# Designing a minibinder against a clostridial DUF2812 protein

The target was a DUF2812 domain-containing protein from Clostridia.

Target sequence: MRFTAHRVFFVWDFEEEEKWINEMAAKGMNLQGIGFCKYVFEEGTPGEYRYHLEWLRNRPNHPESVSYIRFLEETGAEHVGSFKNWIYLRKKKRGWRFRPVLRPGFAHRSF

Starting minibinder, 70 residues: NLEDKAKRLIDYMERNGFKFEYTEEEIIEFFLKVGVEDVSDDEFDENLEDIAIGFEEFLKRIRKEREKKQ

Co-folded model of the target and the binder:
């Protein structure tokens, strides 16, 4: 089931925005998309996803940003959406849960 | 450009039954604080409903904060 919430965060409130998105995810309300003051959630498993907001030097449609986002997607991140220079990313906690046997020298570094 | 966007939002809200009190100054404050200045006219117009709902939520927040300062 999907539902929409409208909530306003000012341009300096990105840490509170990220915290709120992760609080919703912990309740099983997983962010699927964003718009203007608009957050689209889908019901799912509590704690399945961890969310990260990242400021990009260039807008998300800039070639360097596109390349960076593709790199992140290759490492298992999902690009949920963007607003201005912010990108909204998520990973499945189970999908990024570390298995040291495979690559011990690169362990557990993720957003 | 912000004044033109404000007029389009006002027109949209009046035509679509938004019944709350506001001023143009409050709209401009909203636009600046959420970062509307970089949004194209087409993107703005496509999202007017969400922007109007967001503006109402902004006003509730700002008015509540100003009441606490008094």
């Amino acid at each position: 089931m999907r539902f929409t919430a409208h909530r306003v965060f000012f341009v300096w409130d990105f840490e509170e925005e990220e915290k709120w998105i992760n609080e919703m995810a912990a309740k099983g309300m997983n962010l699927q998309g964003i718009g203007f003051c608009k957050y689209v959630f889908e019901e799912g498993t509590p704690g399945e996803y961890r969310y990260h907001l990242e400021w990009l030097r260039n807008r998300p449609n800039h070639p360097e940003s596109v390349s960076y986002i593709r790199f992140l997607e290759e490492t298992g991140a999902e690009h949920v959406g963007s607003f201005k220079n912010w990108i909204y990313l998520r990973k499945k906690k189970r999908g990024w849960r570390f298995r040291p046997v495979l690559r011990p020298g690169f362990a557990h570094r993720s957003f | 450009n912000l004044e033109d966007k404000a007029k389009r939002l006002i027109d949209y809200m009046e035509r679509n039954g938004f019944k709350f009190e506001y001023t143009e100054e409050e709209i401009i404050e909203f636009f600046l604080k959420v970062g509307v200045e970089d949004v194209s006219d087409d993107e703005f117009d496509e999202n007017l409903e969400d922007i109007a709902i967001g503006f109402e939520e902004f006003l509730k927040r700002i008015r509540k904060e100003r009441e606490k300062k008094q």

All structures and binding effects here were computed rather than measured, and they may be mistaken.

## Helix 3 and the target's aromatic loop

The first variant carried F58->M in the binder's helix 3, where the phenylalanine rested against target V8 and F10. Think of it as a predicted downgrade from the starting design, which remained the reference, meaning the best design so far. Methionine reached the same residues, but binder K33 lost its contacts with target V11 and W12, and binder E37 its salt bridge to target K84. A flexible chain may have supported this patch less well than a ring.

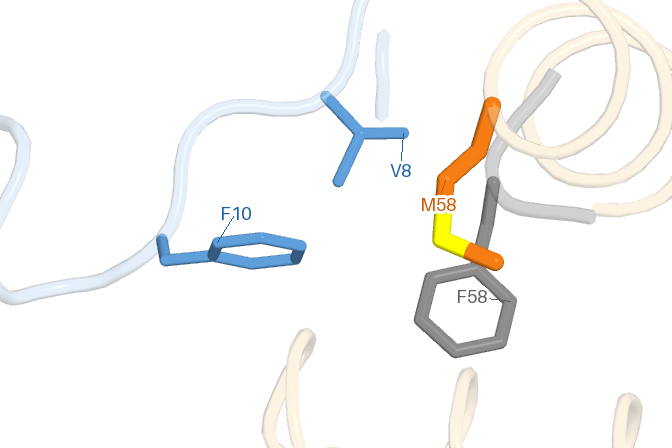
F58->M beside target V8 and F10, with the old side chain in gray, the new one in orange and target residues in blue. Dashes in these pictures mark polar contacts in a single prediction; only those that persist from model to model count as bonds in the text.

Next came F30->A with R61->F. Binder F30 touched target C37, while R61 lay against target F10, hydrogen-bonded to the V8 backbone and formed a salt bridge with D13. With both in place, predicted binding was far weaker than for the reference. No reliable bound arrangement emerged, so there were no new contacts to interpret, and neither substitution could be singled out.

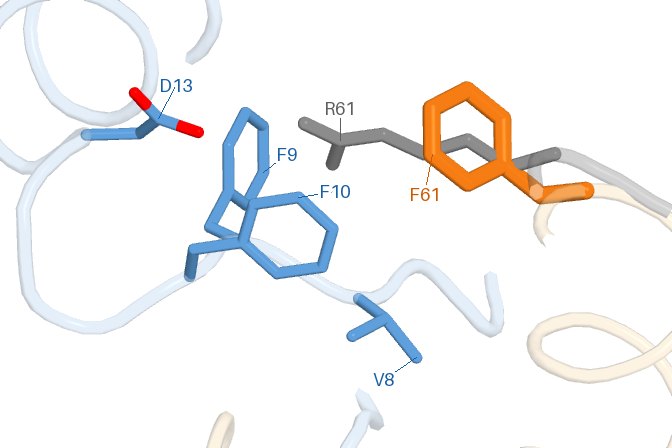
R61->F with target V8, F9, F10 and D13.

## Around the end of helix 2 and the adjoining loop

D38->S replaced a binder loop aspartate that formed salt bridges with target R59 and K84. Grafting it onto the reference left the modelled grip about the same, and it was not kept. Serine hydrogen-bonded to target R59, suggesting that a small polar group could stand in for the charge here.

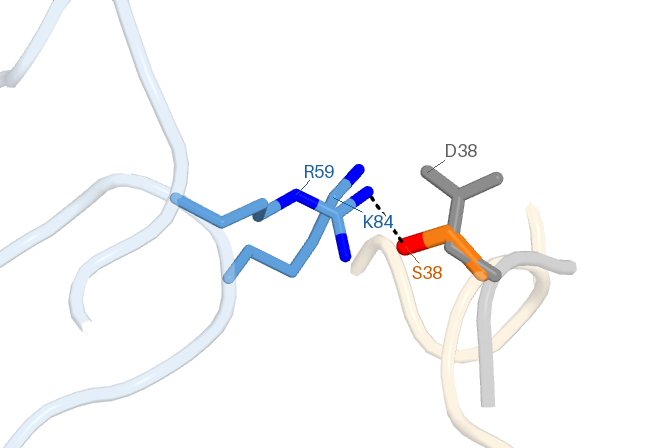
D38->S with target R59 and K84.

K33->R was paired with E57->I. Binder K33 lay against target F10 and W12 and shared a backbone hydrogen bond with V11, while E57 only grazed target H6 and V8. This variant was a stronger predicted binder and became the reference.

Arginine kept the lysine's contacts, and isoleucine settled against target H6 and V8. Binder F30 shifted from target C37 to F36, and binder V34 gained contact with target F36 and a backbone hydrogen bond to K84. Salt bridges from binder E37 to target K84 and from binder D38 to target R59 disappeared. The added nonpolar packing at position 57 was a plausible source of the gain, but neither substitution was tested alone.

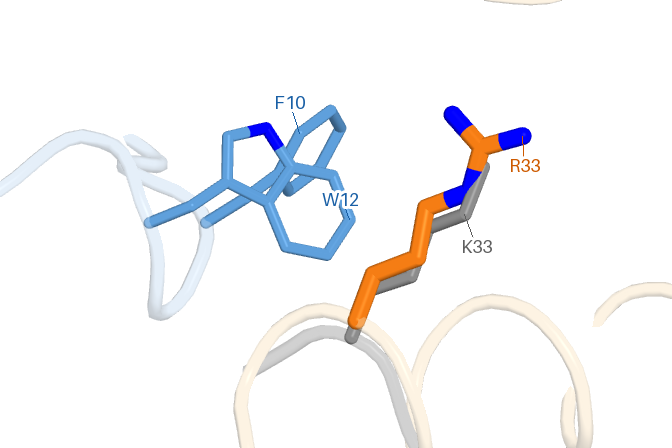
K33->R with target F10 and W12.

G35->D gave a side chain to a binder loop glycine that had only brushed target V11 and K84. Carrying it, the binder was expected to bind worse than the reference, so glycine stayed. The new residue's backbone hydrogen-bonded to target K84, and binder D38 regained its salt bridge with target R59. Those gains did not explain the decline; perhaps the loop benefited from glycine's backbone freedom.

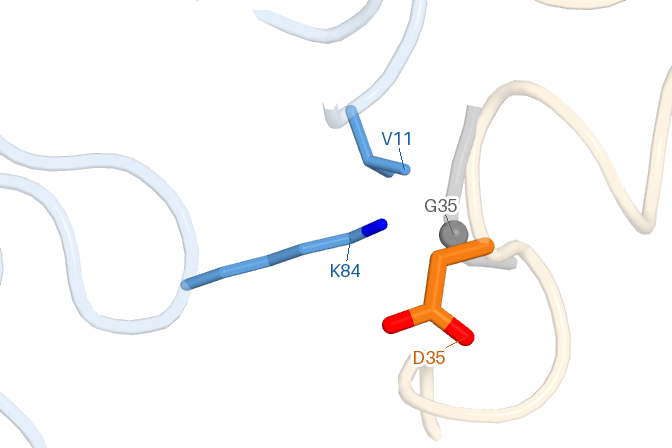
G35->D with target V11 and K84.

V34->T changed a helix 2 valine that touched target F36 and hydrogen-bonded through its backbone to target K84. It amounted to a predicted upgrade and joined the reference. Threonine lay against target F10 instead. Binder F30 returned from target F36 to C37, binder V39 met target F36, and binder D38 exchanged a backbone hydrogen bond to target R59 for a salt bridge with K84. Since threonine is about the size of valine, the benefit may have come from this reseating.

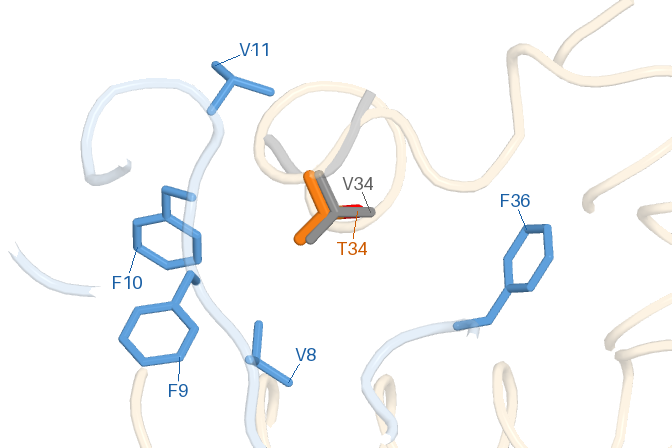
V34->T with target V8, F9, F10, V11 and F36.

## The surface around target F36

I51->T came with E56->K. Binder I51 rested on target F36, whereas E56 had no lasting contact with the target. With the pair in place, computed binding was about the same as for the reference, and neither was adopted. Threonine only skimmed target F36, lysine found no steady partner, and binder V36 moved from target F36 to F83. A smaller, uncharged residue seemed tolerable at position 51, at least in this pairing.

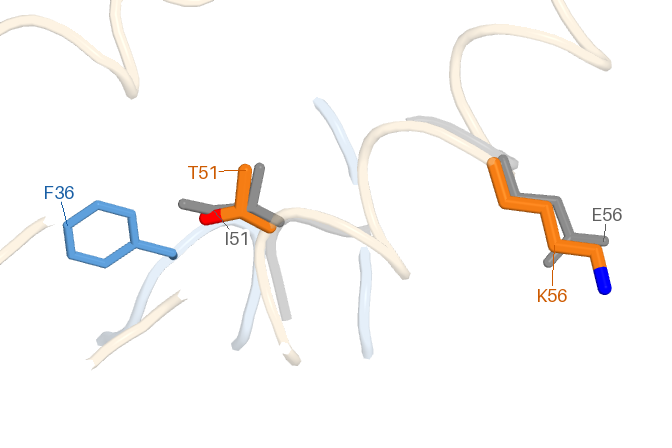
I51->T and E56->K, shown with target F36.

I51->K put lysine in place of the same isoleucine against target F36. Grafting it onto the reference greatly loosened the predicted grip. Lysine still touched that ring, and binder F30 and T34 joined it, but binder V39, E43 and N47 all lost hold of it. A charge was probably hard to accommodate in this largely nonpolar spot.

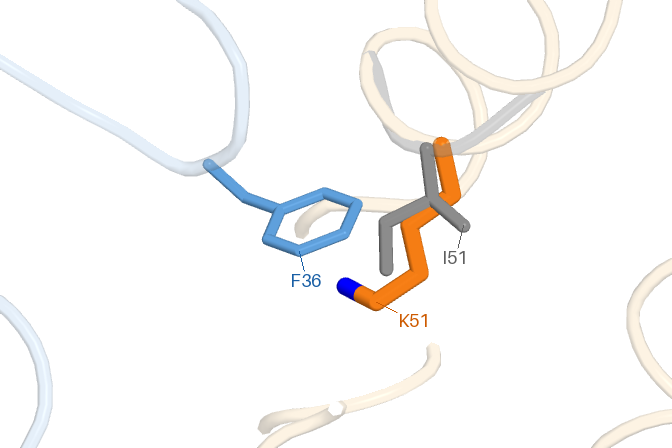
I51->K beside target F36.

N47->H and I53->E altered two helix 3 residues that leaned on target F36 and H6, respectively. As a variant of the reference, this was a much weaker binder in the prediction. Both new side chains kept those partners, and only the backbone hydrogen bond from binder G35 to target K84 was lost. The contacts offered little explanation, although either histidine's bulk or glutamate's charge could have been costly.

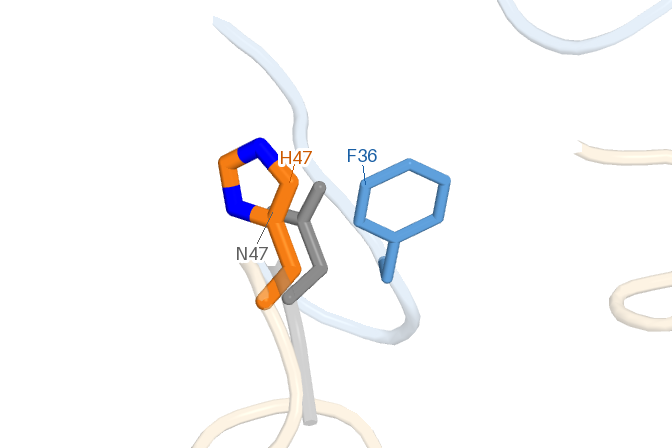
N47->H beside target F36.

V36->F was combined with G54->D. Binder V36 touched target F36, and binder G54 made only glancing contact with target V8 and C37. Carrying both, the binder was predicted to bind far worse than the reference. The new phenylalanine reached target F36, C37 and F83, and the aspartate pressed on target V8, but binder F30 lost target C37 and binder D50 lost target F36. Crowding, or a charge against a nonpolar surface, may have outweighed the added packing.

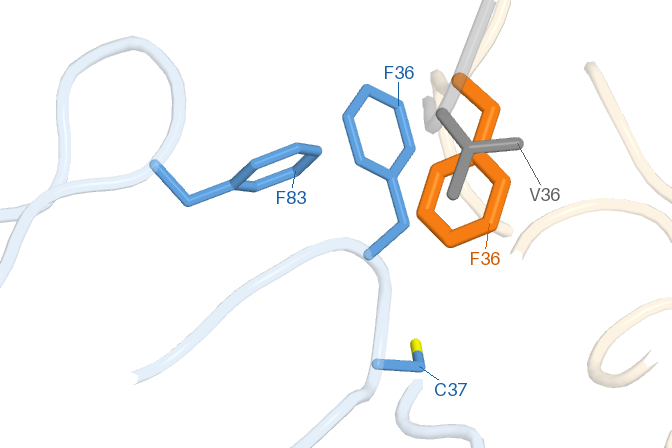
Binder V36->F with target F36, C37 and F83.

F30->Y and N47->Q enlarged the binder residues resting on target C37 and F36, respectively. Think of the pair as a large downgrade to modelled binding. Tyrosine made only faint contact with those two residues, while glutamine touched target F36 and hydrogen-bonded to its backbone. Among other shifts, binder E43 and D50 came away from target F36 as binder T34 met it. Either larger side chain might have disturbed the fit despite the new hydrogen bond.

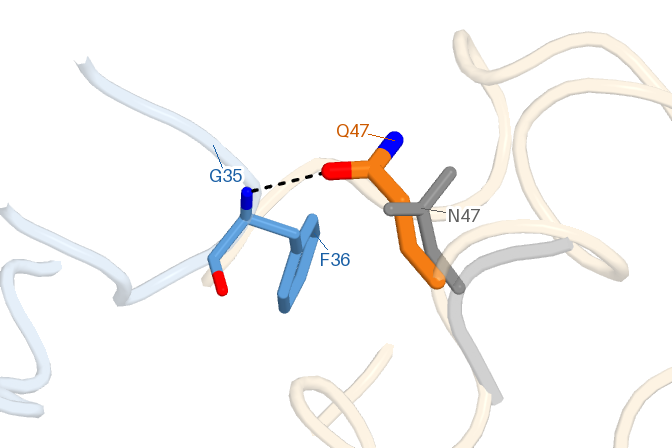
N47->Q with target G35 and F36.

V36->I added a carbon to the binder loop valine that lay against target F36. With it in place, predicted binding roughly matched the reference, which kept its valine. Isoleucine held the same contact, although binder F30 lost target C37. The position apparently had room for a slightly larger aliphatic side chain.

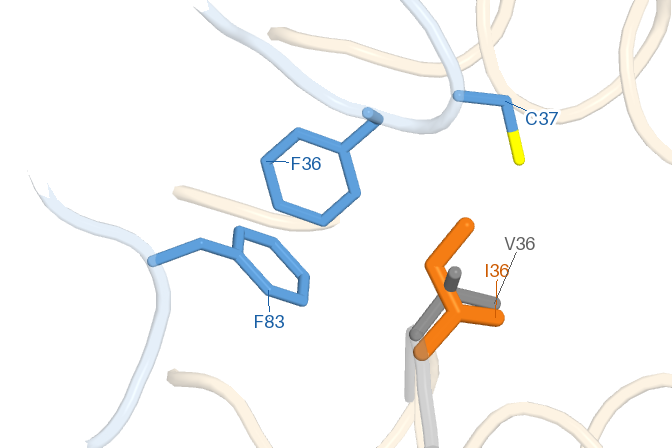
V36->I with target F36, C37 and F83.

F30->Y appeared again, now with I51->E, changing the binder's contact points for target C37 and F36, respectively. Adding the pair to the reference sharply weakened the computed grip. The binder could not be placed on the target with confidence. A charge at position 51 was a reasonable suspect given the lysine result, but the tyrosine could also have contributed.

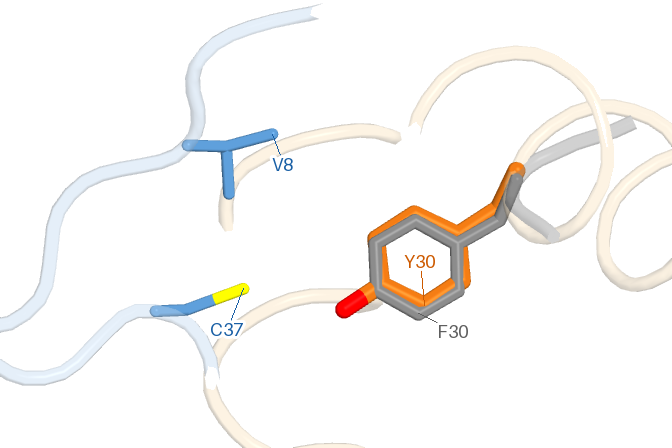
F30->Y with target V8 and C37.

## Along helices 2 and 3 and the loop between them

E24->Q removed a charge from a helix 2 residue with no persistent target contact. The variant was a weaker predicted binder than the reference. Glutamine did not engage the target either, so the contacts left this result unexplained.

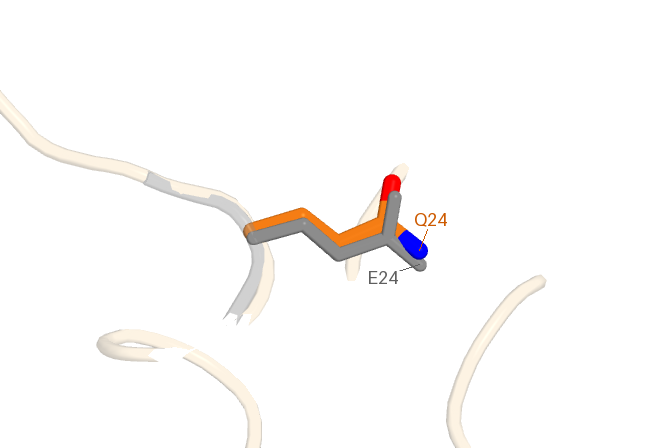
E24->Q on the binder, with no target residue near enough to be drawn.

R33->N was tried with F58->M. Binder R33 lay along target F10 and W12 with a backbone hydrogen bond to V11, and binder F58 touched target F10. Carrying the pair, the binder was expected to bind less well than the reference. Asparagine preserved the arginine's contacts and methionine touched target V8 and F10, but binder F30 lost target C37 and binder R61 lost target F10. F58->M had been unfavorable alone in the starting design, so the decline could not be pinned on asparagine.

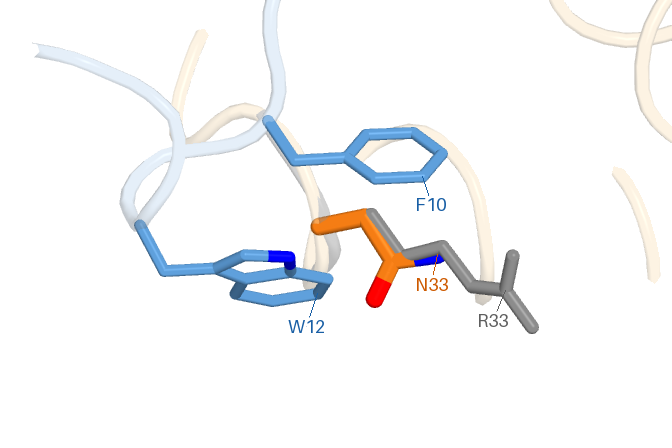
R33->N with target F10 and W12.

L32->I changed a helix 2 leucine that made no regular contact with the target. It counted as a downgrade to predicted binding. Isoleucine just grazed target V11, which explained little. Its branch near the backbone suits helices less well than leucine's shape does, so the cost may have been within the binder.

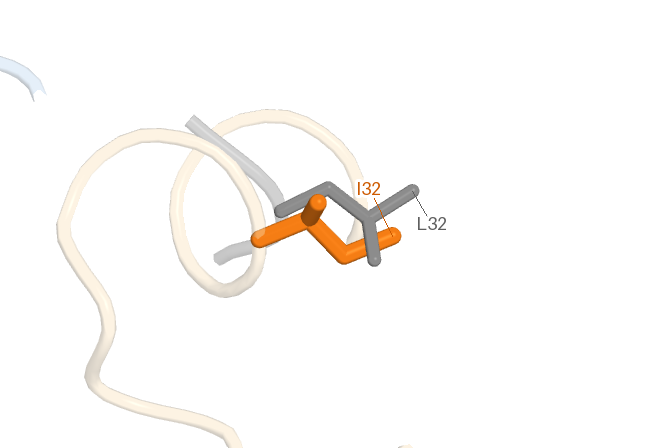
L32->I on the binder, with no target residue close enough to appear.

N47->D was paired with G54->P. Binder N47 rested on target F36, while G54 lightly brushed target V8 and C37. With both in place, modelled binding was far weaker than for the reference. Aspartate lost steady contact with the target, and proline pressed against target H6 and C37. Binder F30 and T34 moved onto target F36, binder E43 left it, and binder G35 lost its hydrogen bond to target K84. Proline may have distorted helix 3, and the new charge may have been poorly suited to the target's ring.

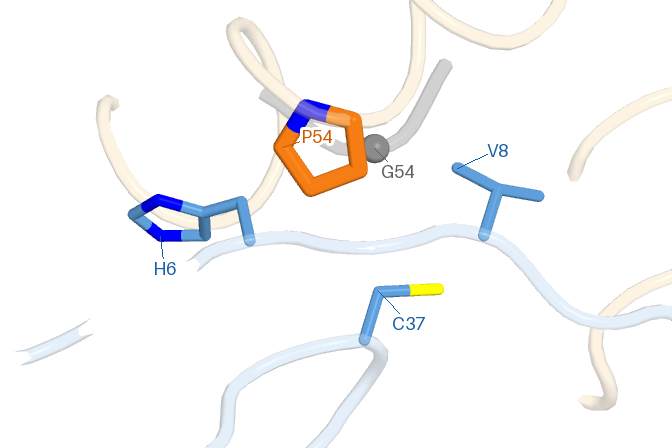
G54->P with target H6, V8 and C37.

R33->K, a return to the starting residue, came with E37->G. Binder R33 touched target F10 and W12 and bonded to the V11 backbone, while binder E37 had no stable target partner. Grafting both onto the reference improved the predicted grip, and this variant became the reference. Lysine kept the same contacts, glycine made no steady ones, and binder G35 lost its backbone hydrogen bond to target K84. The contacts did not account for the gain, though a more flexible or less acidic loop might have helped.

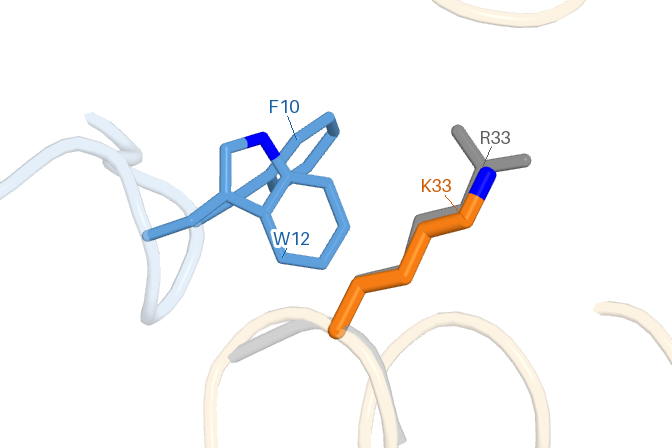
R33->K with target F10 and W12.

## The interface as a whole

That variant was the best design overall. It differed from the start by V34->T, E37->G and E57->I, and was predicted to bind far better, with a confidently modelled interface.

Final sequence: NLEDKAKRLIDYMERNGFKFEYTEEEIIEFFLKTGVGDVSDDEFDENLEDIAIGFEIFLKRIRKEREKKQ

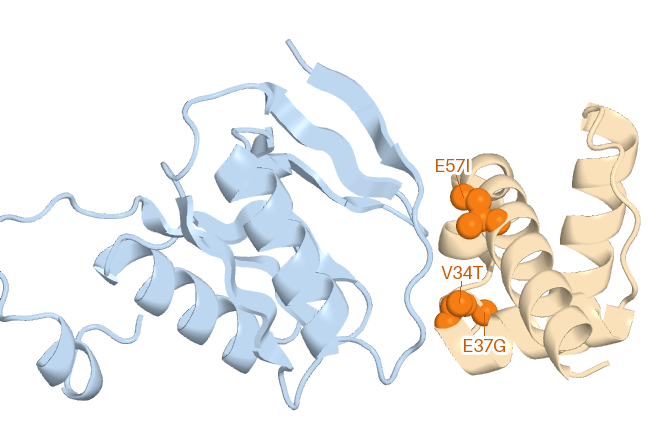
The final complex, with the target in pale blue, the binder in pale orange and side chains that differ from the start as orange spheres.

The predictions favored a binder that covered two aromatic patches on the target. Around target F10, that meant nonpolar F58 and I62, the long chains of K33 and R61, and threonine rather than valine at 34. Position 58 did better with a ring than with methionine. Position 33 also reached target W12, and its backbone hydrogen bond to target V11 formed with lysine, arginine or asparagine.

Around target F36 and C37, the favored binder offered nonpolar F30, V36, V39 and I51, together with polar E43 and N47. Isoleucine was tolerated at 36, as was threonine at 51 in one pairing. Nearby, binder I53 and I57 gave target H6 an aliphatic surface, with I57 extending to target V8. Acidic binder D50 hydrogen-bonded to target H6 and paired with K38, while binder D38 paired with target K84, although serine served about as well there in the starting design.

The clearest thing to avoid was a charge at binder position 51. The predictions also favored keeping F30, N47 and G54, since every variant that changed one fared far worse, though always alongside a second substitution. Binder E24, L32 and G35 deserved care too: each had little or no contact with the target when it was changed, yet the one substitution tried at each weakened predicted binding.